# Designing a minibinder against a heptose bisphosphate phosphatase

The target is D,D-heptose 1,7-bisphosphate phosphatase from Anaerolineae, and the binder has 64 residues.

Target sequence: MRTAVFLDRDGVINRNIDGDYVRNWEEFEFLPGSREAVQKLLRENVPVIVVCNQACIGKGLVSEATVQEINRRLVAQTSAAGRKIRAVYYCPHRAEDGCQCRKPKPGMLLEAAADWDLDLTRCYMVGDAISDIEAGSAVGCTTFLVKTGRGSRALQERQNWKTQPDFIVENLAQAVEIVLKQREEPIW

Starting binder: MRLRRRVLRLNGRRVRIALLYSNERTGTVVYLVVVDDDDDDDDDTTIYIIIATPNHVKVIYFDQ

Predicted complex (target, then binder):
Amino acid sequence: MRTAVFLDRDGVINRNIDGDYVRNWEEFEFLPGSREAVQKLLRENVPVIVVCNQACIGKGLVSEATVQEINRRLVAQTSAAGRKIRAVYYCPHRAEDGCQCRKPKPGMLLEAAADWDLDLTRCYMVGDAISDIEAGSAVGCTTFLVKTGRGSRALQERQNWKTQPDFIVENLAQAVEIVLKQREEPIW
Amino acid sequence: MRLRRRVLRLNGRRVRIALLYSNERTGTVVYLVVVDDDDDDDDDTTIYIIIATPNHVKVIYFDQ
Repeated sequence: MRTAVFLDRDGVINRNIDGDYVRNWEEFEFLPGSREAVQKLLRENVPVIVVCNQACIGKGLVSEATVQEINRRLVAQTSAAGRKIRAVYYCPHRAEDGCQCRKPKPGMLLEAAADWDLDLTRCYMVGDAISDIEAGSAVGCTTFLVKTGRGSRALQERQNWKTQPDFIVENLAQAVEIVLKQREEPIW
Repeated sequence: MRLRRRVLRLNGRRVRIALLYSNERTGTVVYLVVVDDDDDDDDDTTIYIIIATPNHVKVIYFDQ
């Protein structure tokens, strides 16, 4: 039975652009410590899977080829110990398109579980928005809300949330420390 | 379209793309992509698979 860490990209790994999208590699900027946090998971032989909404594609603002190139470079620059991010799943749709894959729907997590034979109750979901928490919780993941990206602002609405994150952390590096500590203890 | 079934150069890198599979009933398309960086040793060649469905896209990367 396999486990994995699911990561949102924008606001978790890289700096989000407030009110906009990362449109090319030159606009992609790792958050402080985030590259090293991904590399630490890979060195510890923890599978990493990226799951992200990329509505910029459905809006016609960024091509699929451009998003794929950004993600290729992200994967190349986070390699460690001969290991890479296992896969990137992305939803190209606008919110109004009514698709089945856009978070908070758990469709990408369910497909990754089928693809990689994952026990989702032993998986983790790290995001900067309530939609990440809702997607992960719906399938039994341990959930982390980071305060980077949109996370600090999102927390201002926390009392209205139907689903609470299991952890609220400052950044991806803190989430990774907790994940690695939990791997040393039995999961009940 | 210009990246399908072609050898291209992108940002100083050779990109080879091959269509592996297409199913009109499901709308699923699978591409193999190989990216070479002529400035690096063999460790910088990236091979990945793109699987596009009507619902989402997944890209699978391989360890060294």

## The site

Binder residues 57 to 60 form a strand that pairs, backbone to backbone, with the target strand running from Ala87 to Tyr90. The binder loop before it lies near target His93 and Cys101, and the tail after it follows target Gly82 to Arg86. Neighboring binder strands rest on the target helix bearing Gln68 and Arg72.

All structures and binding effects here are computed predictions, not experimental findings. Each step modifies the reference, the best design so far.

## The paired strand and its flanking loops

Step 1 combines Leu10Tyr, Asn11Asp and Tyr61Leu. Binder Leu10 and Asn11 only graze the target helix, while Tyr61 lies against target Val75, Ala87 and Val88 and forms a backbone hydrogen bond with Arg86. For this variant, predicted affinity falls sharply, and no reliable pose emerges. Losing the aromatic ring is a plausible cause, but the changes cannot be separated.

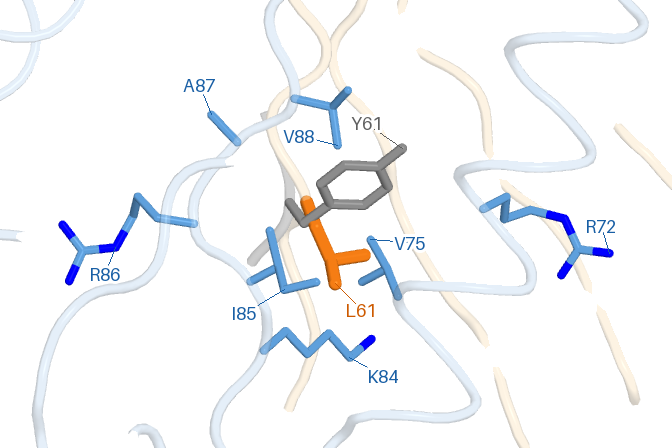
Tyr61Leu laid onto the reference pose near target Val75, Ala87 and Val88, with the old side chain gray, the new one orange and target residues blue. These views use one predicted model apiece and draw its polar contacts as dashes; only those that persist from model to model count as bonds in the text.

Step 2 makes His56Ala, where the histidine touches target Cys101 and Glu111. Carrying it, the design is predicted to bind more strongly and becomes the reference. Ala56 meets target Cys101 and Met108, although binder Asn55 loses its backbone hydrogen bond to target His93. A methyl group probably suits these sulfur-containing neighbors better than a bulky polar ring.

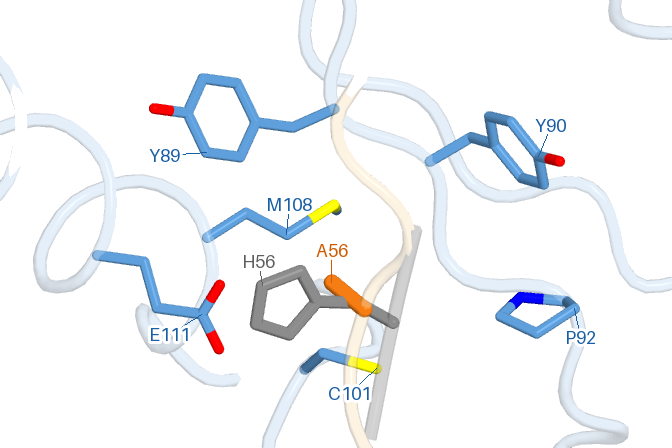
His56Ala beside target Cys101, Met108 and Glu111.

Step 3 brings Leu10Arg, Val57Thr and Val59Ile. Binder Leu10 brushes target Glu69, and the valines pair with target Tyr90 and Val88, respectively. With these installed, the binder is expected to be inferior. The pairing survives and Ile59 adds packing on target Gln68 and Tyr90, but Arg10 finds no steady partner and binder Thr46 leaves target Arg72. The larger isoleucine may shift the sheet.

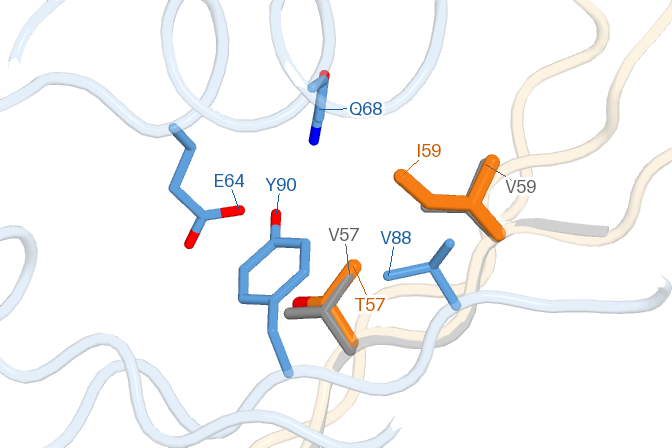
Val57Thr and Val59Ile near target Gln68, Val88 and Tyr90.

Step 4 tries Asn55Glu, replacing a side chain that rests on target Cys101. Judged against the reference, it greatly diminishes predicted binding. The binder has no dependable placement, so contacts offer no explanation.

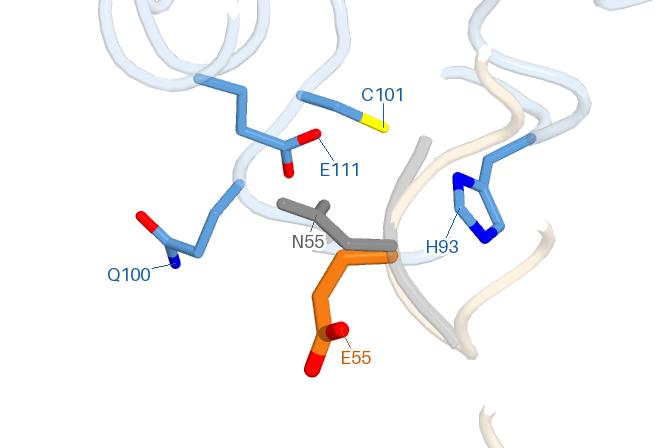
Asn55Glu laid onto the reference pose near target His93, Gln100 and Cys101.

Step 5 joins Asn11Gly, Ala56His and Tyr61Phe. Binder Asn11 has no steady contact, Ala56 touches target Cys101 and Met108, and Tyr61 touches Val75 and Val88. According to the model, binding drops steeply, leaving no trustworthy pose. Restoring histidine undoes step 2, but the starting design docks with it, so the other changes probably contribute.

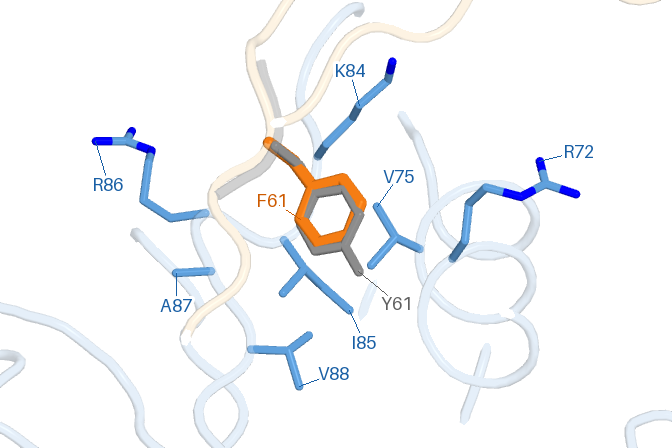
Tyr61Phe near target Val75, Ala87 and Val88.

## The tail and the sheet face

Step 6 makes Gln64Asn, at a residue whose backbone hydrogen-bonds to target Gly82. Predicted affinity holds steady, and the reference stays. Asn64 keeps the bond, which presumably depends little on side-chain length.

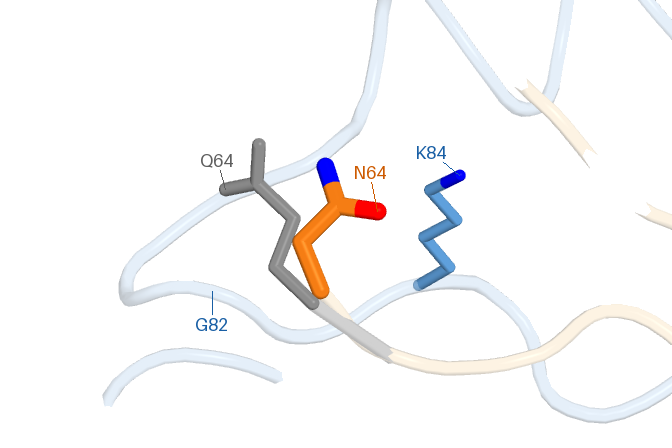
Gln64Asn beside target Gly82 and Lys84.

Step 7 combines Val35Pro, Asp43Lys, Ile50Leu and Tyr61Trp. Binder Val35 touches target Arg72, Ile50 touches Gln68 and Tyr61 touches Val75 and Val88, while Asp43 has no steady partner. Carrying these, the design is predicted to bind far more weakly and lacks a convincing pose. Proline cannot donate a strand's backbone hydrogen bond, and tryptophan may crowd the site, but neither is tested alone.

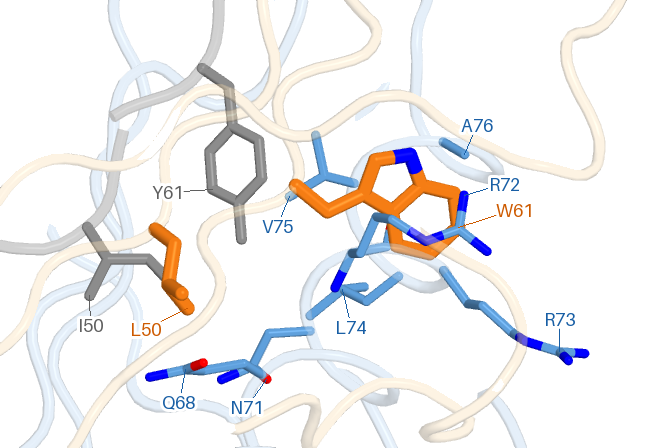
Tyr61Trp and Ile50Leu laid onto the reference pose near target Gln68, Arg72 and Val75.

Step 8 brings Tyr48Met, Asn55Asp and Val59Thr. The old residues meet target Arg72, Cys101 and Val88, respectively. With these installed, the binder is expected to be far inferior, and its placement is uncertain. A polar threonine may fit poorly within the paired strand, though any of the changes could contribute.

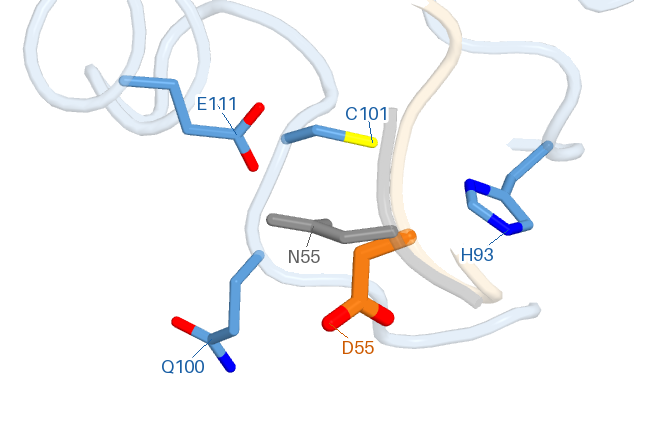
Asn55Asp laid onto the reference pose near target His93, Gln100 and Cys101.

Step 9 combines Ile47Tyr, Asn55Asp, Ala56His and Tyr61Phe. Binder Ile47 has no steady contact, Asn55 and Ala56 share target Cys101, and Tyr61 lies on Val75 and Val88. Judged against the reference, the set diminishes predicted binding. Asp55 hydrogen-bonds to target His93 and the backbone of Gln100 and Cys101, Phe61 adds Arg72, and Tyr47 stays unengaged. His56, however, trades target Met108 for Glu111. Reversing step 2 may outweigh the new bonds.

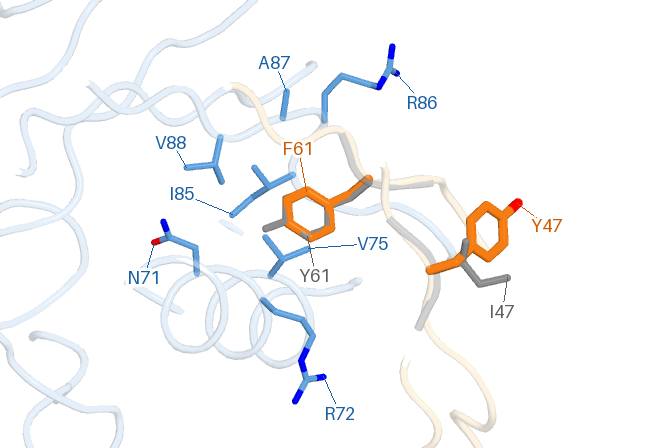
Tyr61Phe and Ile47Tyr, with target Arg72, Val75 and Val88.

Step 10 makes Arg13Asp, Lys58Tyr, Ile60Val and Gln64Leu. Binder Arg13 sits near the like charges of target Arg72 and Arg73, and Lys58 forms salt bridges with Glu111 and Asp115. Ile60 touches target Trp116, and Gln64 bonds to Gly82. According to the model, binding decreases greatly, with no reliable pose. Losing the lysine's charge pairing is a likely contributor, though it is not isolated.

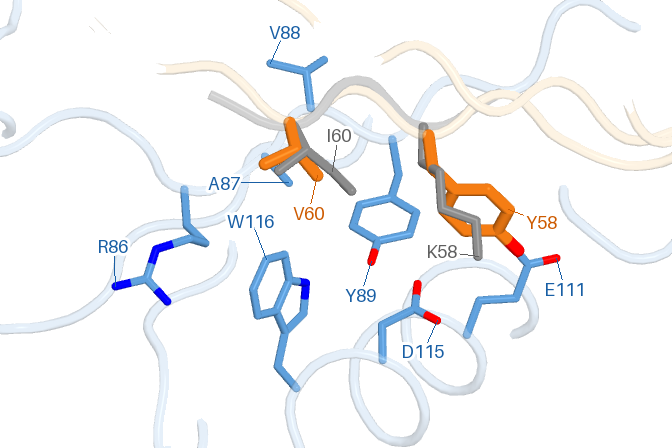
Lys58Tyr and Ile60Val laid onto the reference pose near target Glu111, Asp115 and Trp116.

## The loop at Cys101 and the adjoining strands

Step 11 tries Ala56Glu, where alanine touches target Cys101 and Met108. Predicted affinity declines sharply, and the binder finds no settled position. Glutamate probably brings too much bulk, along with a negative charge near target Glu111.

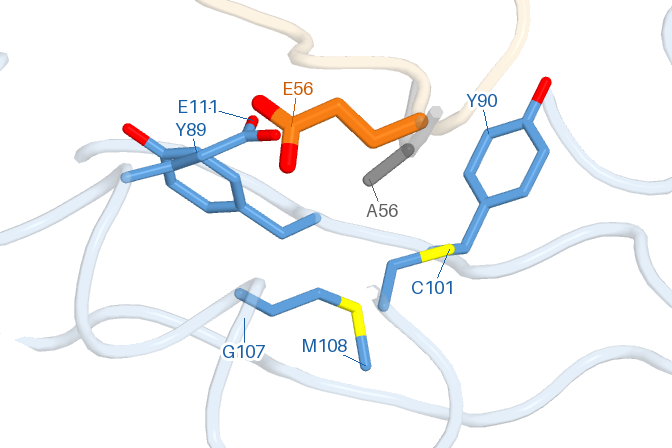
Ala56Glu laid onto the reference pose near target Cys101, Met108 and Glu111.

Step 12 makes Ile50His, where isoleucine rests on target Gln68. Carrying it, the design is predicted to be a much weaker binder. His50 keeps that contact and adds a hydrogen bond, but binder Tyr48 loses target Arg72. The new bond may not repay the loss of a branched, nonpolar side chain well suited to a strand.

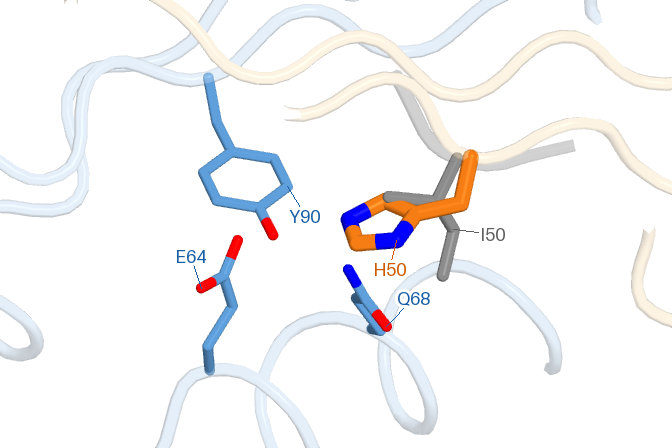
Ile50His near target Glu64, Gln68 and Tyr90.

Step 13 tries Val57Leu, where valine both pairs with and leans on target Tyr90. With leucine installed, the binder is expected to be far inferior and has no credible pose. This position may need a compact side chain branched at the beta carbon, a shape that favors strands.

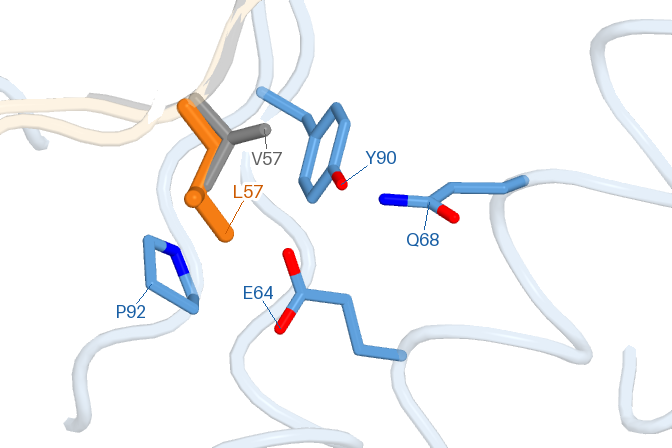
Val57Leu laid onto the reference pose near target Gln68, Tyr90 and Pro92.

Step 14 combines Ala52Lys, Asn55Glu and Gln64Asn. Binder Ala52 has no steady contact, Asn55 touches target Cys101, and Gln64 bonds to Gly82. Judged against the reference, the set improves predicted binding, and all its changes are carried forward. Lys52 forms a salt bridge with target Glu64. Glu55 lies along target Cys99 to Cys101, hydrogen-bonding to the backbone of Gln100 and Cys101, and Asn64 keeps its bond. Since Asn55Glu alone fares badly and Gln64Asn alone is neutral, the lysine may supply an anchor that lets the glutamate settle.

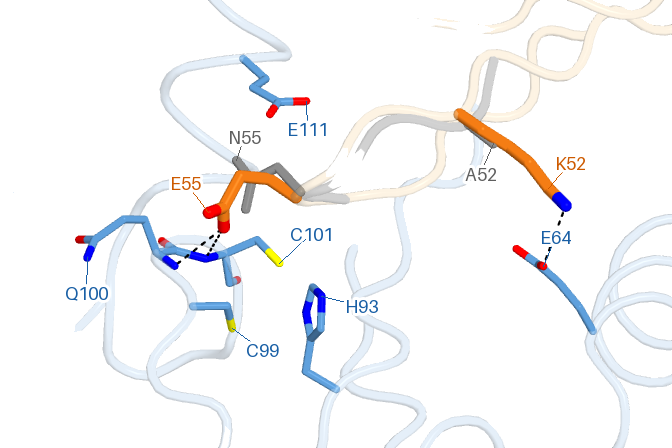
Asn55Glu and Ala52Lys with target Glu64, Cys99, Gln100 and Cys101.

## Side chains along the paired strand

Step 15 brings Val15Ile, Tyr48Met, Val57Thr and Ile60Phe. Binder Val15 has no steady contact, while the others touch target Arg72, Tyr90 and Trp116, respectively. According to the model, binding increases, and this variant becomes the reference. Ile15 remains unengaged and Met48 keeps target Arg72. Thr57 preserves valine's shape and hydrogen-bonds to target Glu64, while Phe60 spreads across Ala87, Asp115 and Trp116. Both could help, but no single change can take the credit, and Val57Thr and Tyr48Met each also appear in an earlier losing set.

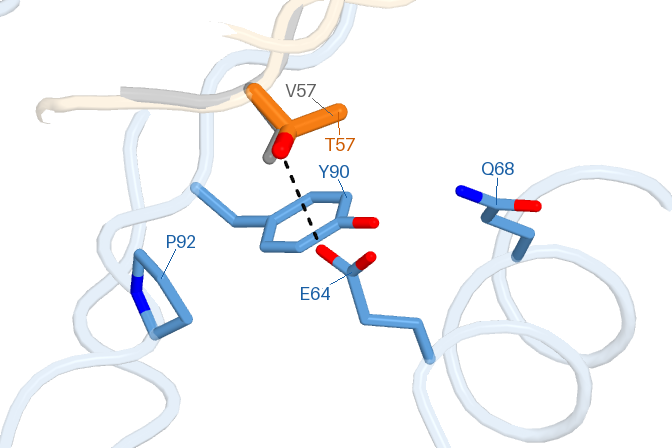
Val57Thr near target Glu64, Gln68 and Tyr90.

Step 16 makes Tyr61Phe, where tyrosine lies on target Val75, Ala87 and Val88. Predicted affinity is about the same, so the reference stands. Phe61 trades target Ala87 for Arg72 and keeps its other contacts, suggesting that the hydroxyl is dispensable.

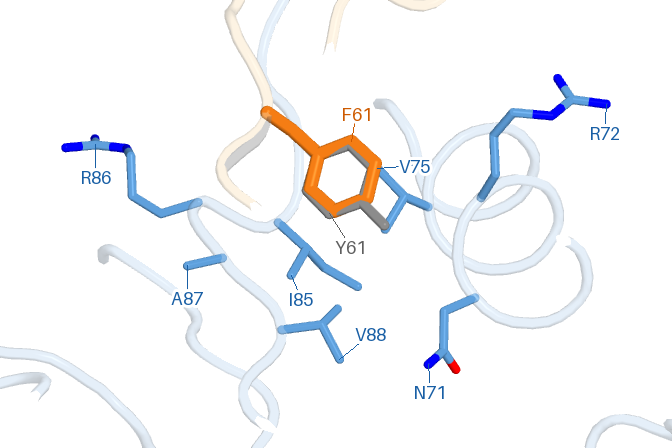
Tyr61Phe near target Arg72, Val75 and Val88.

## What this target wants

The best design comes from step 15. It has a confidently modelled interface and is predicted to bind far better than the start.

Final binder: MRLRRRVLRLNGRRIRIALLYSNERTGTVVYLVVVDDDDDDDDDTTIMIIIKTPEATKVFYFDN

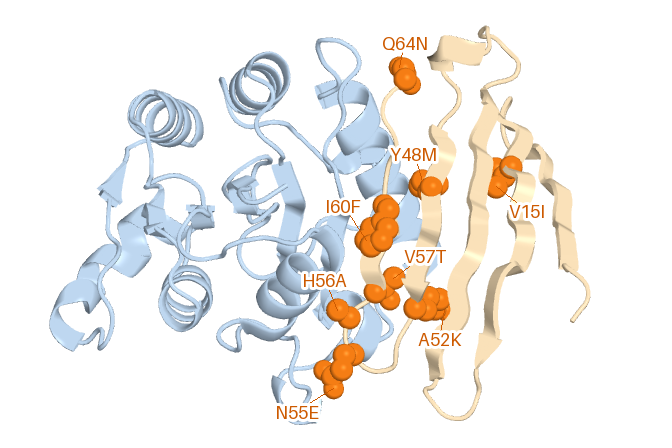
The whole final complex, with the target pale blue, the binder pale orange and side chains that differ from the start as orange spheres.

The predictions favor a binder that extends the target's sheet, with positions 57, 59 and 61 bonding to the backbone of target Tyr90, Val88 and Arg86. They favor valine or threonine at 57, valine at 59, and tyrosine or phenylalanine at 61. Binder Lys58 complements target Glu111 and Asp115, and Phe60 covers Trp116, though the evidence at 58, 59 and 60 comes only from combined changes.

Around that strand, they favor a small alanine at 56 against target Cys101 and Met108, isoleucine at 50 against Gln68, and sheet packing on Arg72. Binder Lys52, facing target Glu64, is favored together with Glu55, while position 64 accepts either glutamine or asparagine.

They disfavor histidine or glutamate at 56, leucine at 57, histidine at 50, and Asn55Glu on its own. Extra contacts do not guarantee better predicted binding, so check what each change displaces as well as what it adds.